Reading a charged patch: fifteen antibody mutants against a phage tail assembly chaperone

The target here is a phage tail tube assembly chaperone from Limosilactobacillus, and the site on it is a mixed one. Its helices present basic residues (R22, K29, K105) beside acidic ones (E33, E104, E106), with greasy side chains such as M25, L26 and F31 in between. A loop running from K107 to P112 adds a lysine, then E110 and D111. A binder must therefore place each charge opposite its partner, keep like charges apart, and still cover the nonpolar surface.

The binder is an antibody Fv. Residues marked HC (heavy chain) or LC (light chain) belong to it, and all others belong to the target. Numbering simply runs along each chain as shown. Every structure and every outcome below was computed, and none was measured.

Target sequence: MEIYVKLFDKKFNVNVTNKVFRETMLAQKAFAEMNNTAGKSDAEIFDTSIAANKQAVNYLKDTLKLTKKQTDALDNMDFDETMSTANYVCYRAMGMSDEQIEAEKEKVAEDPKK

Starting antibody: VH: QVKLVQSGAEVKKPGASVKVSCKASGYTFTKHSMAWVRQAPGQGLEWIGEIYPKNQTTNYAQKFQGRATMTADTSTSTVYMELSSLRSEDTAVYYCARLPTLRDYEMVWGQGTTVTVSS VL: DIQMTQSPSSLSASVGDRVTITCQASQDIVDRLNWYQQKPGKAPKLLIYYADFLQSGVPSRFSGSGSGTDYTFTISSLQPEDIATYYCQQFLLKLYTFGGGTKVEIK

Computed backbone of the complex, before any changes:
């Protein structure tokens, strides 16, 4: 499939192999833990955010087959934009359309828990 | 403070029907599916089915197709599960449970409703 | 449907023992596995989610591990209050199926 990634202003061709599917599911697991802040100390929240960011960067690198230049550029990119981009690529790899992703974002915005 | 409160215990004869309610609070009712799970005495957990309250979409385990009917009332934030043609093996504790979403992984359980089917 | 094979079906152990329970899924469930504790007359209580994340308020003696089709639940030092039946549950595909349960007793 072809995915436009605003972070790089570029289209990427992504083959959703069994490996990409597995990596997508494991990235989503890491993002779920980062988003689960109930009962965690500030140190725990920070540690899980670092781990989730590392997962997001590795996921984008592997799934989009980023060049070394593009990979190095991620170190200088915004944390929230990087996480949002990784999540967007996850949803596209799961077979969601842009319309479906936007509808899912509206559901989350209506839930005060997130 | 997500909370699921179920209706009280029921005693039924074989061939009758039972309808159990589950009132939800503490979250957006239409954003989570609600499942029904039962447990016979001394037995494991058995999945009955689920309902998505926003559009009333249901999915029943094959064993319960044709006997179980789930409905949701969004005005009262209440899910109902009706089981018909009761048999003695339907004697169990029936639980409602709020299913996780992509962002909210926690499955939250009601307190359980004991249904006894005796001849 | 995804089949969950949980073992053992029961076990007895002494206070302080390490207890290990396993679940095997009929296909790769990609860490979409929860572990529950159930005491008599009570609803199941979530202990571990996503195979290895500890639920808030759950003692650290409980842990989960594994990947793919093979998952393990561990109590590092069994306490008297850990007498319960334990269940795994997959949440990759509907219907979210449970393992058969493991009844844990104190010798």
């Amino acid at each position: 499939m072809e995915i436009y990634v605003k972070l790089f202003d570029k289209k990427f061709n992504v083959n959703v192999t069994n490996k990409v599917f597995r990596e997508t599911m494991l990235a989503q697991k890491a993002f779920a833990e980062m988003n689960n802040t109930a009962g965690k100390s500030d140190a725990e929240i920070f540690d899980t955010s670092i781990a989730a960011n590392k997962q997001a960067v590795n996921y984008l690198k592997d799934t989009l087959k980023l060049t070394k230049k593009q990979t190095d550029a991620l170190d200088n990119m915004d944390f929230d934009e990087t996480m949002s981009t990784a999540n967007y690529v996850c949803y596209r790899a799961m077979g969601m359309s842009d319309e479906q992703i936007e509808a899912e974002k509206e559901k989350v915005a209506e839930d005060p828990k997130k | 403070q997500v909370k699921l409160v179920q209706s009280g215990a029921e005693v039924k004869k074989p061939g009758a029907s039972v309808k159990v309610s589950c009132k939800a609070s503490g979250y957006t009712f239409t954003k989570h599916s609600m499942a029904w799970v039962r447990q016979a005495p001394g037995q494991g957990l058995e999945w009955i089915g689920e309902i998505y309250p926003k559009n009333q979409t249901t999915n029943y385990a094959q064993k319960f197709q044709g006997r179980a009917t789930m409905t949701a009332d969004t005005s009262t934030s209440t899910v109902y599960m009706e089981l018909s043609s009761l048999r003695s093996e339907d004697t169990a504790v029936y639980y409602c449970a709020r299913l996780p979403t992509l962002r909210d992984y926690e499955m939250v359980w009601g307190q359980g409703t004991t249904v006894t089917v005796s001849s | 449907d995804i089949q969950m094979t949980q073992s053992p079906s029961s076990l007895s152990a002494s206070v302080g023992d390490r207890v290990t329970i396993t679940c095997q899924a009929s296909q790769d469930i990609v860490d979409r596995l929860n572990w529950y504790q159930q005491k008599p007359g009570k609803a199941p209580k979530l202990l571990i989610y996503y195979a290895d994340f500890l639920q808030s308020g759950v003692p650290s003696r409980f842990s989960g591990s594994g990947s793919g089709t093979d998952y393990t639940f561990t109590i590092s030092s069994l306490q008297p209050e850990d007498i319960a039946t334990y269940y795994c549950q997959q949440f990759l595909l509907k219907l979210y199926t449970f393992g058969g349960g493991t009844k844990v007793e104190i010798k």

The first mutant carried LC F53→L, in CDR-L2. It was a poorer predicted binder than the parent sequence, which stayed in place. In the parent, F53 lay against K29 and E33. Leucine is also nonpolar, but it is smaller and lacks the aromatic ring. The model could not place this mutant with confidence, so its contacts don't explain the loss.

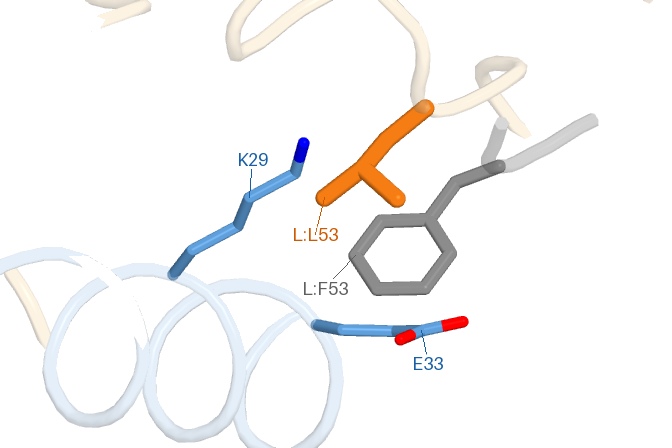
LC F53→L near target residues K29 and E33, with the old side chain in gray, the new one in orange and the target in blue. In every panel, a dashed line is a polar contact in that particular model; the text goes by what most predictions agree on, which may be fewer bonds.

Next came LC D31→N, in CDR-L1. The mutation was computed to be strongly unfavorable, and the parent was kept. D31 had packed on L26 and K29 and formed a salt bridge with K29. Asparagine is similar in size but carries no charge, so the likely cost was that ionic partner for the lysine. No reliable pose was available to confirm it.

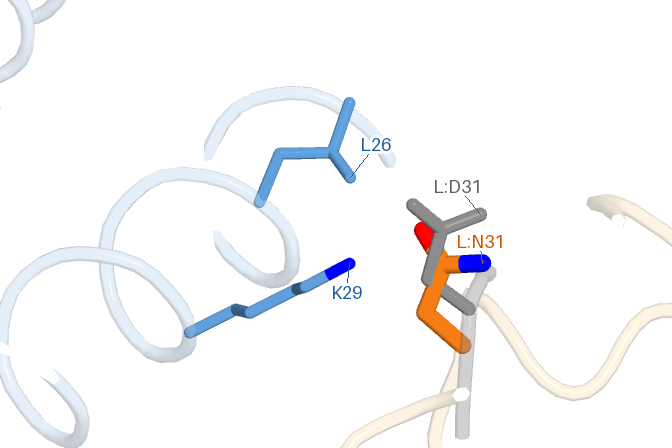
LC D31→N beside target residues L26 and K29.

The third mutant paired LC D28→L, in CDR-L1, with LC S56→G, in CDR-L2. The predicted effect was strongly negative, and neither mutation was carried forward. D28 had formed a salt bridge with R22, which leucine cannot do, while S56 had only grazed A38 and G39. Losing the charge opposite R22 may have mattered more, but this pair alone could not separate the two.

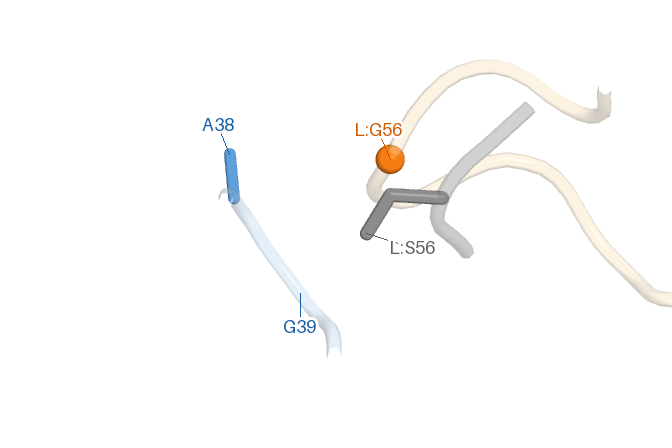
LC S56→G near target residues A38 and G39.

Three mutations followed together: HC Y105→R in CDR-H3, LC D31→Y and LC F53→L. This mutant was a far poorer predicted binder, so the parent remained. Y105 had packed on N36 and hydrogen-bonded to it, D31 had bridged to K29, and F53 had covered K29 and E33. Tyrosine at LC 31 has no negative charge for K29, which probably contributed, though the shares of the three can't be divided.

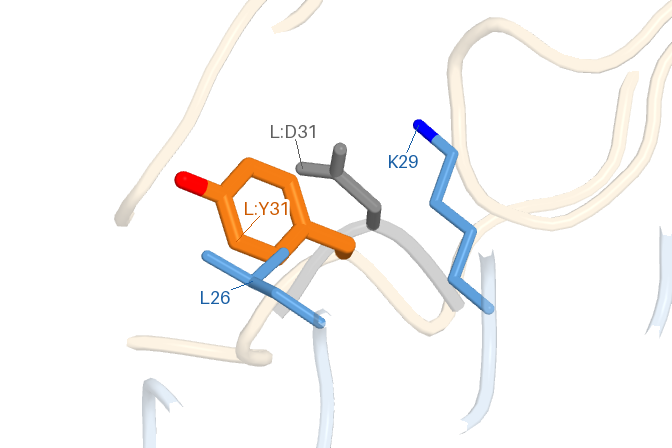
LC D31→Y, laid onto the earlier design's pose, near target residues L26 and K29.

HC R98→K, in CDR-H3, was then combined with LC S56→G. The result was computed to be neither favorable nor unfavorable to any real degree, and the parent was retained. R98 had sat near K113, a like charge, and lysine made no lasting contact. Since both side chains are positive, little may have changed there. G56 still brushed A38 and G39 as serine had, which suggests that S56→G was not the main problem in the earlier pair.

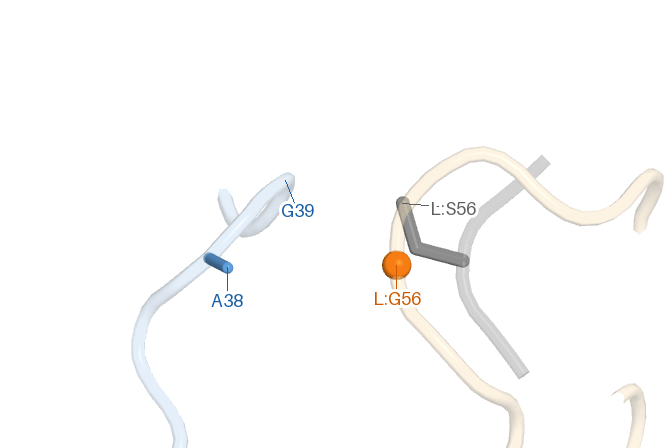
LC S56→G near target residues A38 and G39, from the mutant that also carried HC R98→K.

The next mutant held HC Y52→D, in CDR-H2, and LC L93→G, in CDR-L3. It was a far poorer predicted binder, and the parent stayed. Y52 had touched K107 only lightly, and L93 had made no steady contact. Aspartate might have been expected to attract K107, so the old contacts don't account for so large a loss, and the new ones could not be modelled with confidence.

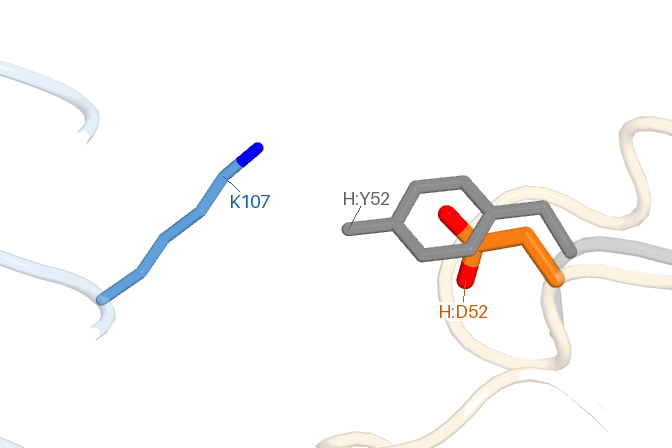
HC Y52→D, laid onto the earlier design's pose, near target residue K107.

Then HC T28→S in CDR-H1, LC D31→E and LC D52→Y were tried at once. Their combined predicted effect was strongly negative, and all three were dropped. T28 had lightly touched E110, D111 and P112, while D31 and D52 had both formed salt bridges with K29. Glutamate keeps the charge but is longer, and tyrosine at 52 removes a second acid, so K29 was perhaps less well matched. The three effects remain tangled.

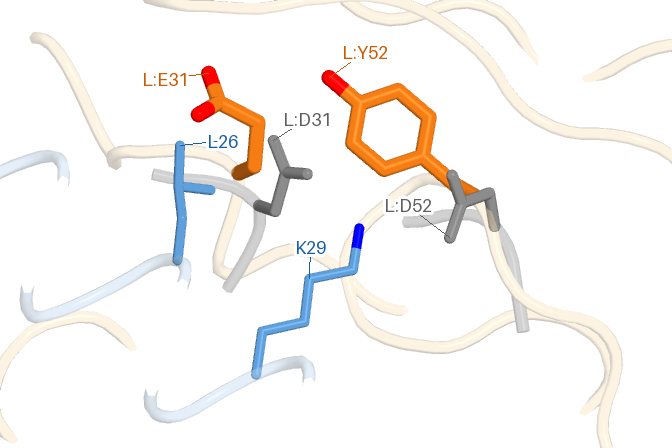
LC D31→E and LC D52→Y, laid onto the earlier design's pose, near target residues L26 and K29.

LC D28→W was tested alone. It was a poorer predicted binder, and the parent was kept. D28 had bridged to R22, and tryptophan is large, aromatic and uncharged. As with leucine at this position, the missing negative charge is a plausible reason, though the new pose was too uncertain to show it.

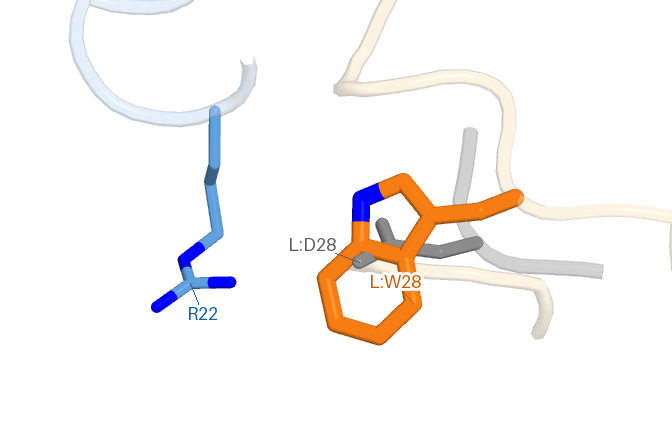
LC D28→W near target residue R22.

Two CDR-H3 mutations came next, HC L102→Q and HC D104→L. Together they were computed to be favorable, and both were carried into a new parent sequence. L102 had packed on Y91 and E104, whereas Q102 hydrogen-bonded to Y91. D104 had bridged to K113 but also sat close to D111, another acid, and L104 made no steady contact. Relief of that acid-acid repulsion may have helped, but neither mutation can claim the gain alone.

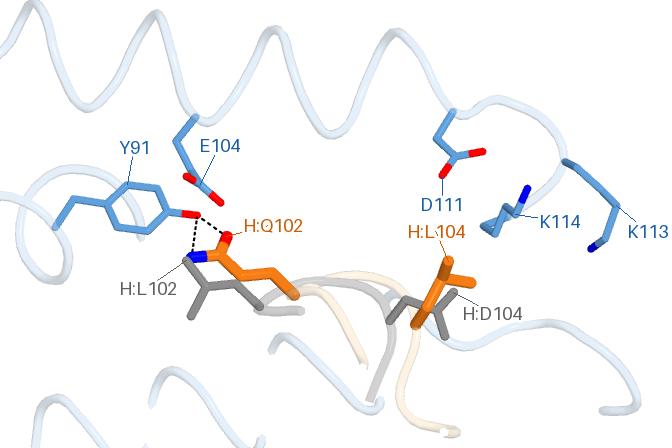
HC L102→Q and HC D104→L near target residues Y91, E104, D111, K113 and K114.

On this new parent, LC D31→G was joined with LC F53→Q. The mutant was a far poorer predicted binder, and neither mutation was kept. Glycine removed the side chain that had packed on L26 and K29 and bridged to K29, and glutamine put a polar group where F53 had lain against K29 and E33. Loss of the acid is again a likely part of the cause, but the pair can't be split and its pose was unreliable.

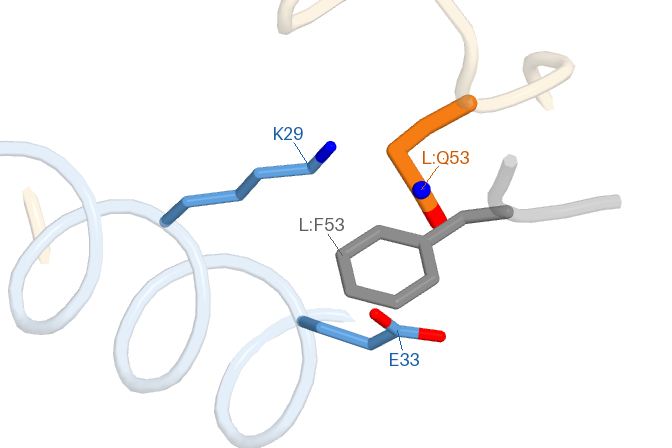
LC F53→Q near target residues K29 and E33.

LC Y49→H, a framework mutation, was paired with LC A51→E, in CDR-L2. The predicted effect was negative, so the parent stayed. Y49 had hydrogen-bonded to E33 and N36, and H49 held no steady contact. E51 gained a salt bridge with K29, which A51 had merely touched. F53 also picked up packing on A32 and N36, while LC V30 lost its packing on R22. The new bridge apparently did not make up for what was lost.

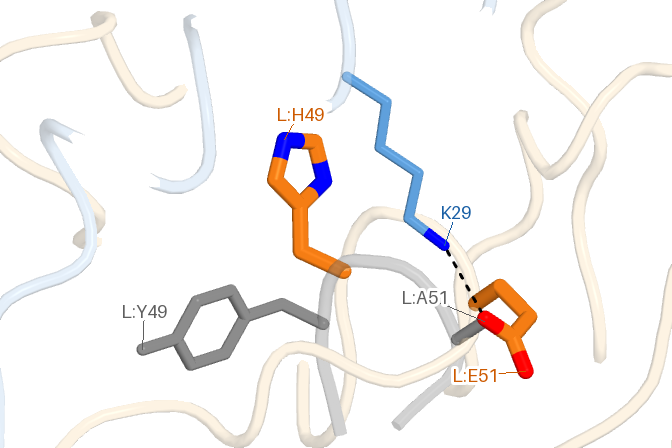
LC Y49→H and LC A51→E near target residue K29, with the old binder laid onto the new pose.

A triple mutant followed: HC T28→V, LC R32→Q in CDR-L1, and LC F53→L. It was a far better predicted binder, and all three mutations entered the parent sequence. V28 packed on P112, one nonpolar side chain against another, where threonine had lightly touched D111. Q32 kept the packing on M25 and the hydrogen bond to its backbone, and L53 still covered K29 and E33. The pose also shifted: HC Q102 gained a hydrogen bond to N87, LC Y50 packed on Q28 and LC S56 on A38, while LC Y49 lost its bond to E33. The improvement belongs to the set, and F53→L had looked unfavorable alone in the starting antibody.

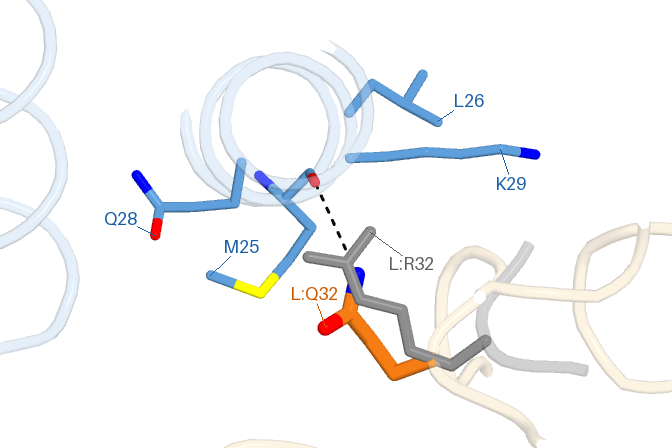
LC R32→Q near target residues M25, L26, Q28 and K29.

HC S33→E, in CDR-H1, was next. It was computed to be about neutral, and the parent was retained. S33 had only skimmed K107, while E33 packed on it and formed a salt bridge, as opposite charges should. Why this brought no predicted gain is not clear from the contacts.

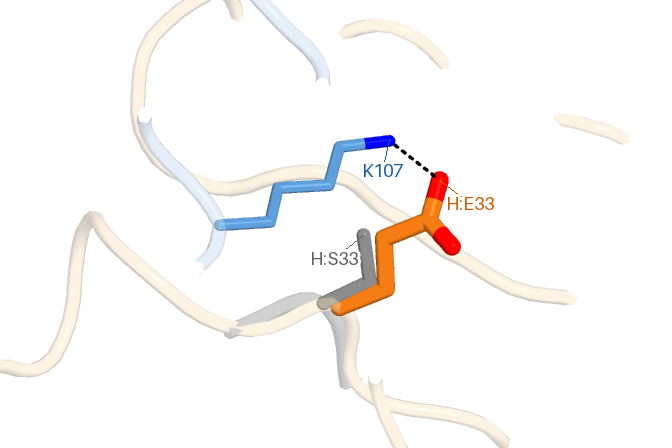
HC S33→E near target residue K107.

HC Y27→T, also in CDR-H1, was then tried. This mutant was a better predicted binder, and T27 joined the parent sequence. Y27 had made no steady contact, whereas T27 hydrogen-bonded to D111, a sensible match of a small polar side chain with an acid. Around it, HC V2 packed on D111, HC K31 formed a backbone-to-backbone hydrogen bond with V108, and HC Y52 packed on A103. HC R103 lost its packing on V108.

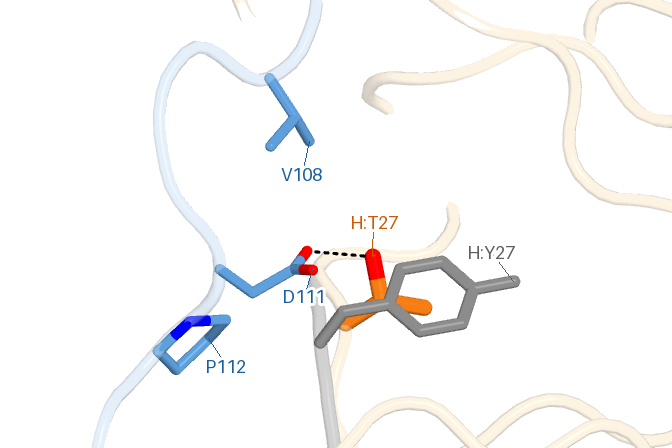
HC Y27→T near target residues V108, D111 and P112.

The last mutant returned to the same loop with HC S33→L. It was a poorer predicted binder, and S33 was kept. In this parent S33 hydrogen-bonded to K107, and leucine, with no polar group to offer, only brushed it. The K31 bond to V108, the Y52 packing on A103 and a Q102 hydrogen bond to N35 also disappeared.

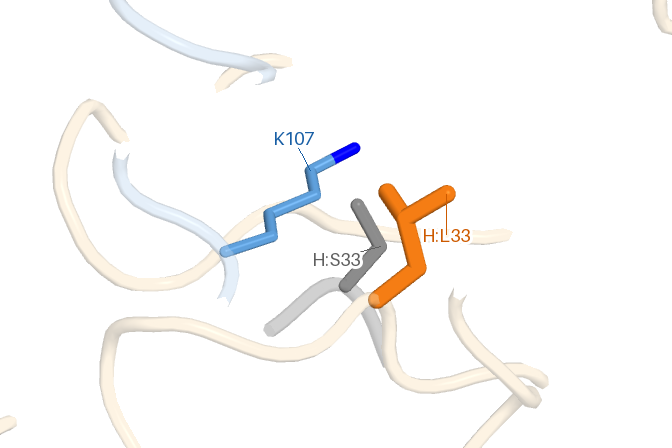
HC S33→L near target residue K107.

The overall best was therefore the Y27→T mutant, which carries HC Y27→T, T28→V, L102→Q and D104→L with LC R32→Q and F53→L. It is a far better predicted binder than the starting antibody, and its interface was modelled with confidence.

Final antibody: VH: QVKLVQSGAEVKKPGASVKVSCKASGTVFTKHSMAWVRQAPGQGLEWIGEIYPKNQTTNYAQKFQGRATMTADTSTSTVYMELSSLRSEDTAVYYCARLPTQRLYEMVWGQGTTVTVSS VL: DIQMTQSPSSLSASVGDRVTITCQASQDIVDQLNWYQQKPGKAPKLLIYYADLLQSGVPSRFSGSGSGTDYTFTISSLQPEDIATYYCQQFLLKLYTFGGGTKVEIK

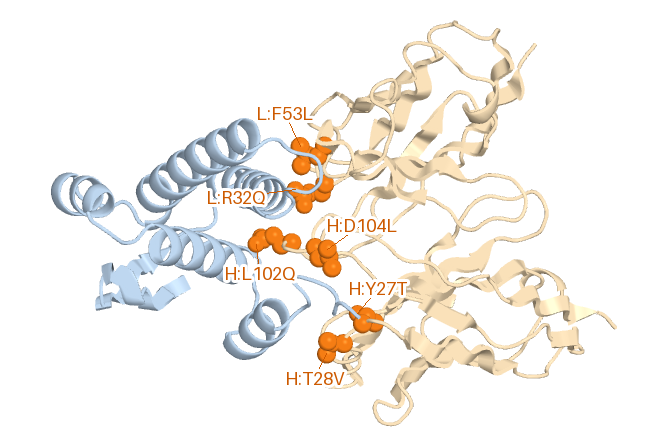
The whole final complex, with the target in pale blue, the binder in pale orange and the side chains that differ from the start as orange spheres.

What do the predictions favor against this target? K29 wants acid. LC D31 bridges to it, and every replacement tried there scored much worse, though only asparagine was tested alone. LC D52 makes a second bridge, but its one replacement came in a triple mutant. An acid at LC 28 also looks worth keeping, since leucine and tryptophan both came with losses.

Around M25, the favored light chain offers Q32 for the backbone and nonpolar V30 and L92 for packing. LC 53 suits a nonpolar side chain, but whether phenylalanine or leucine is better seems to depend on the rest of the design. LC Y49 is best left alone, with the caution that histidine was tested only alongside A51→E.

On the heavy chain, Q102 suits a polar pocket, where it hydrogen-bonds to Q28, N35 and N87, and L104 packs on V108, A109 and E110. Near K107, position 33 favors a polar side chain: serine and glutamate came out about equal, and leucine worse. T27 suits D111, V28 was part of a favorable set, and Y52 should probably stay aromatic.

The things to avoid are uncharged replacements opposite K29, greasy ones facing K107, and acids crowding D111. That last point is the least certain, because D104→L was never tested alone.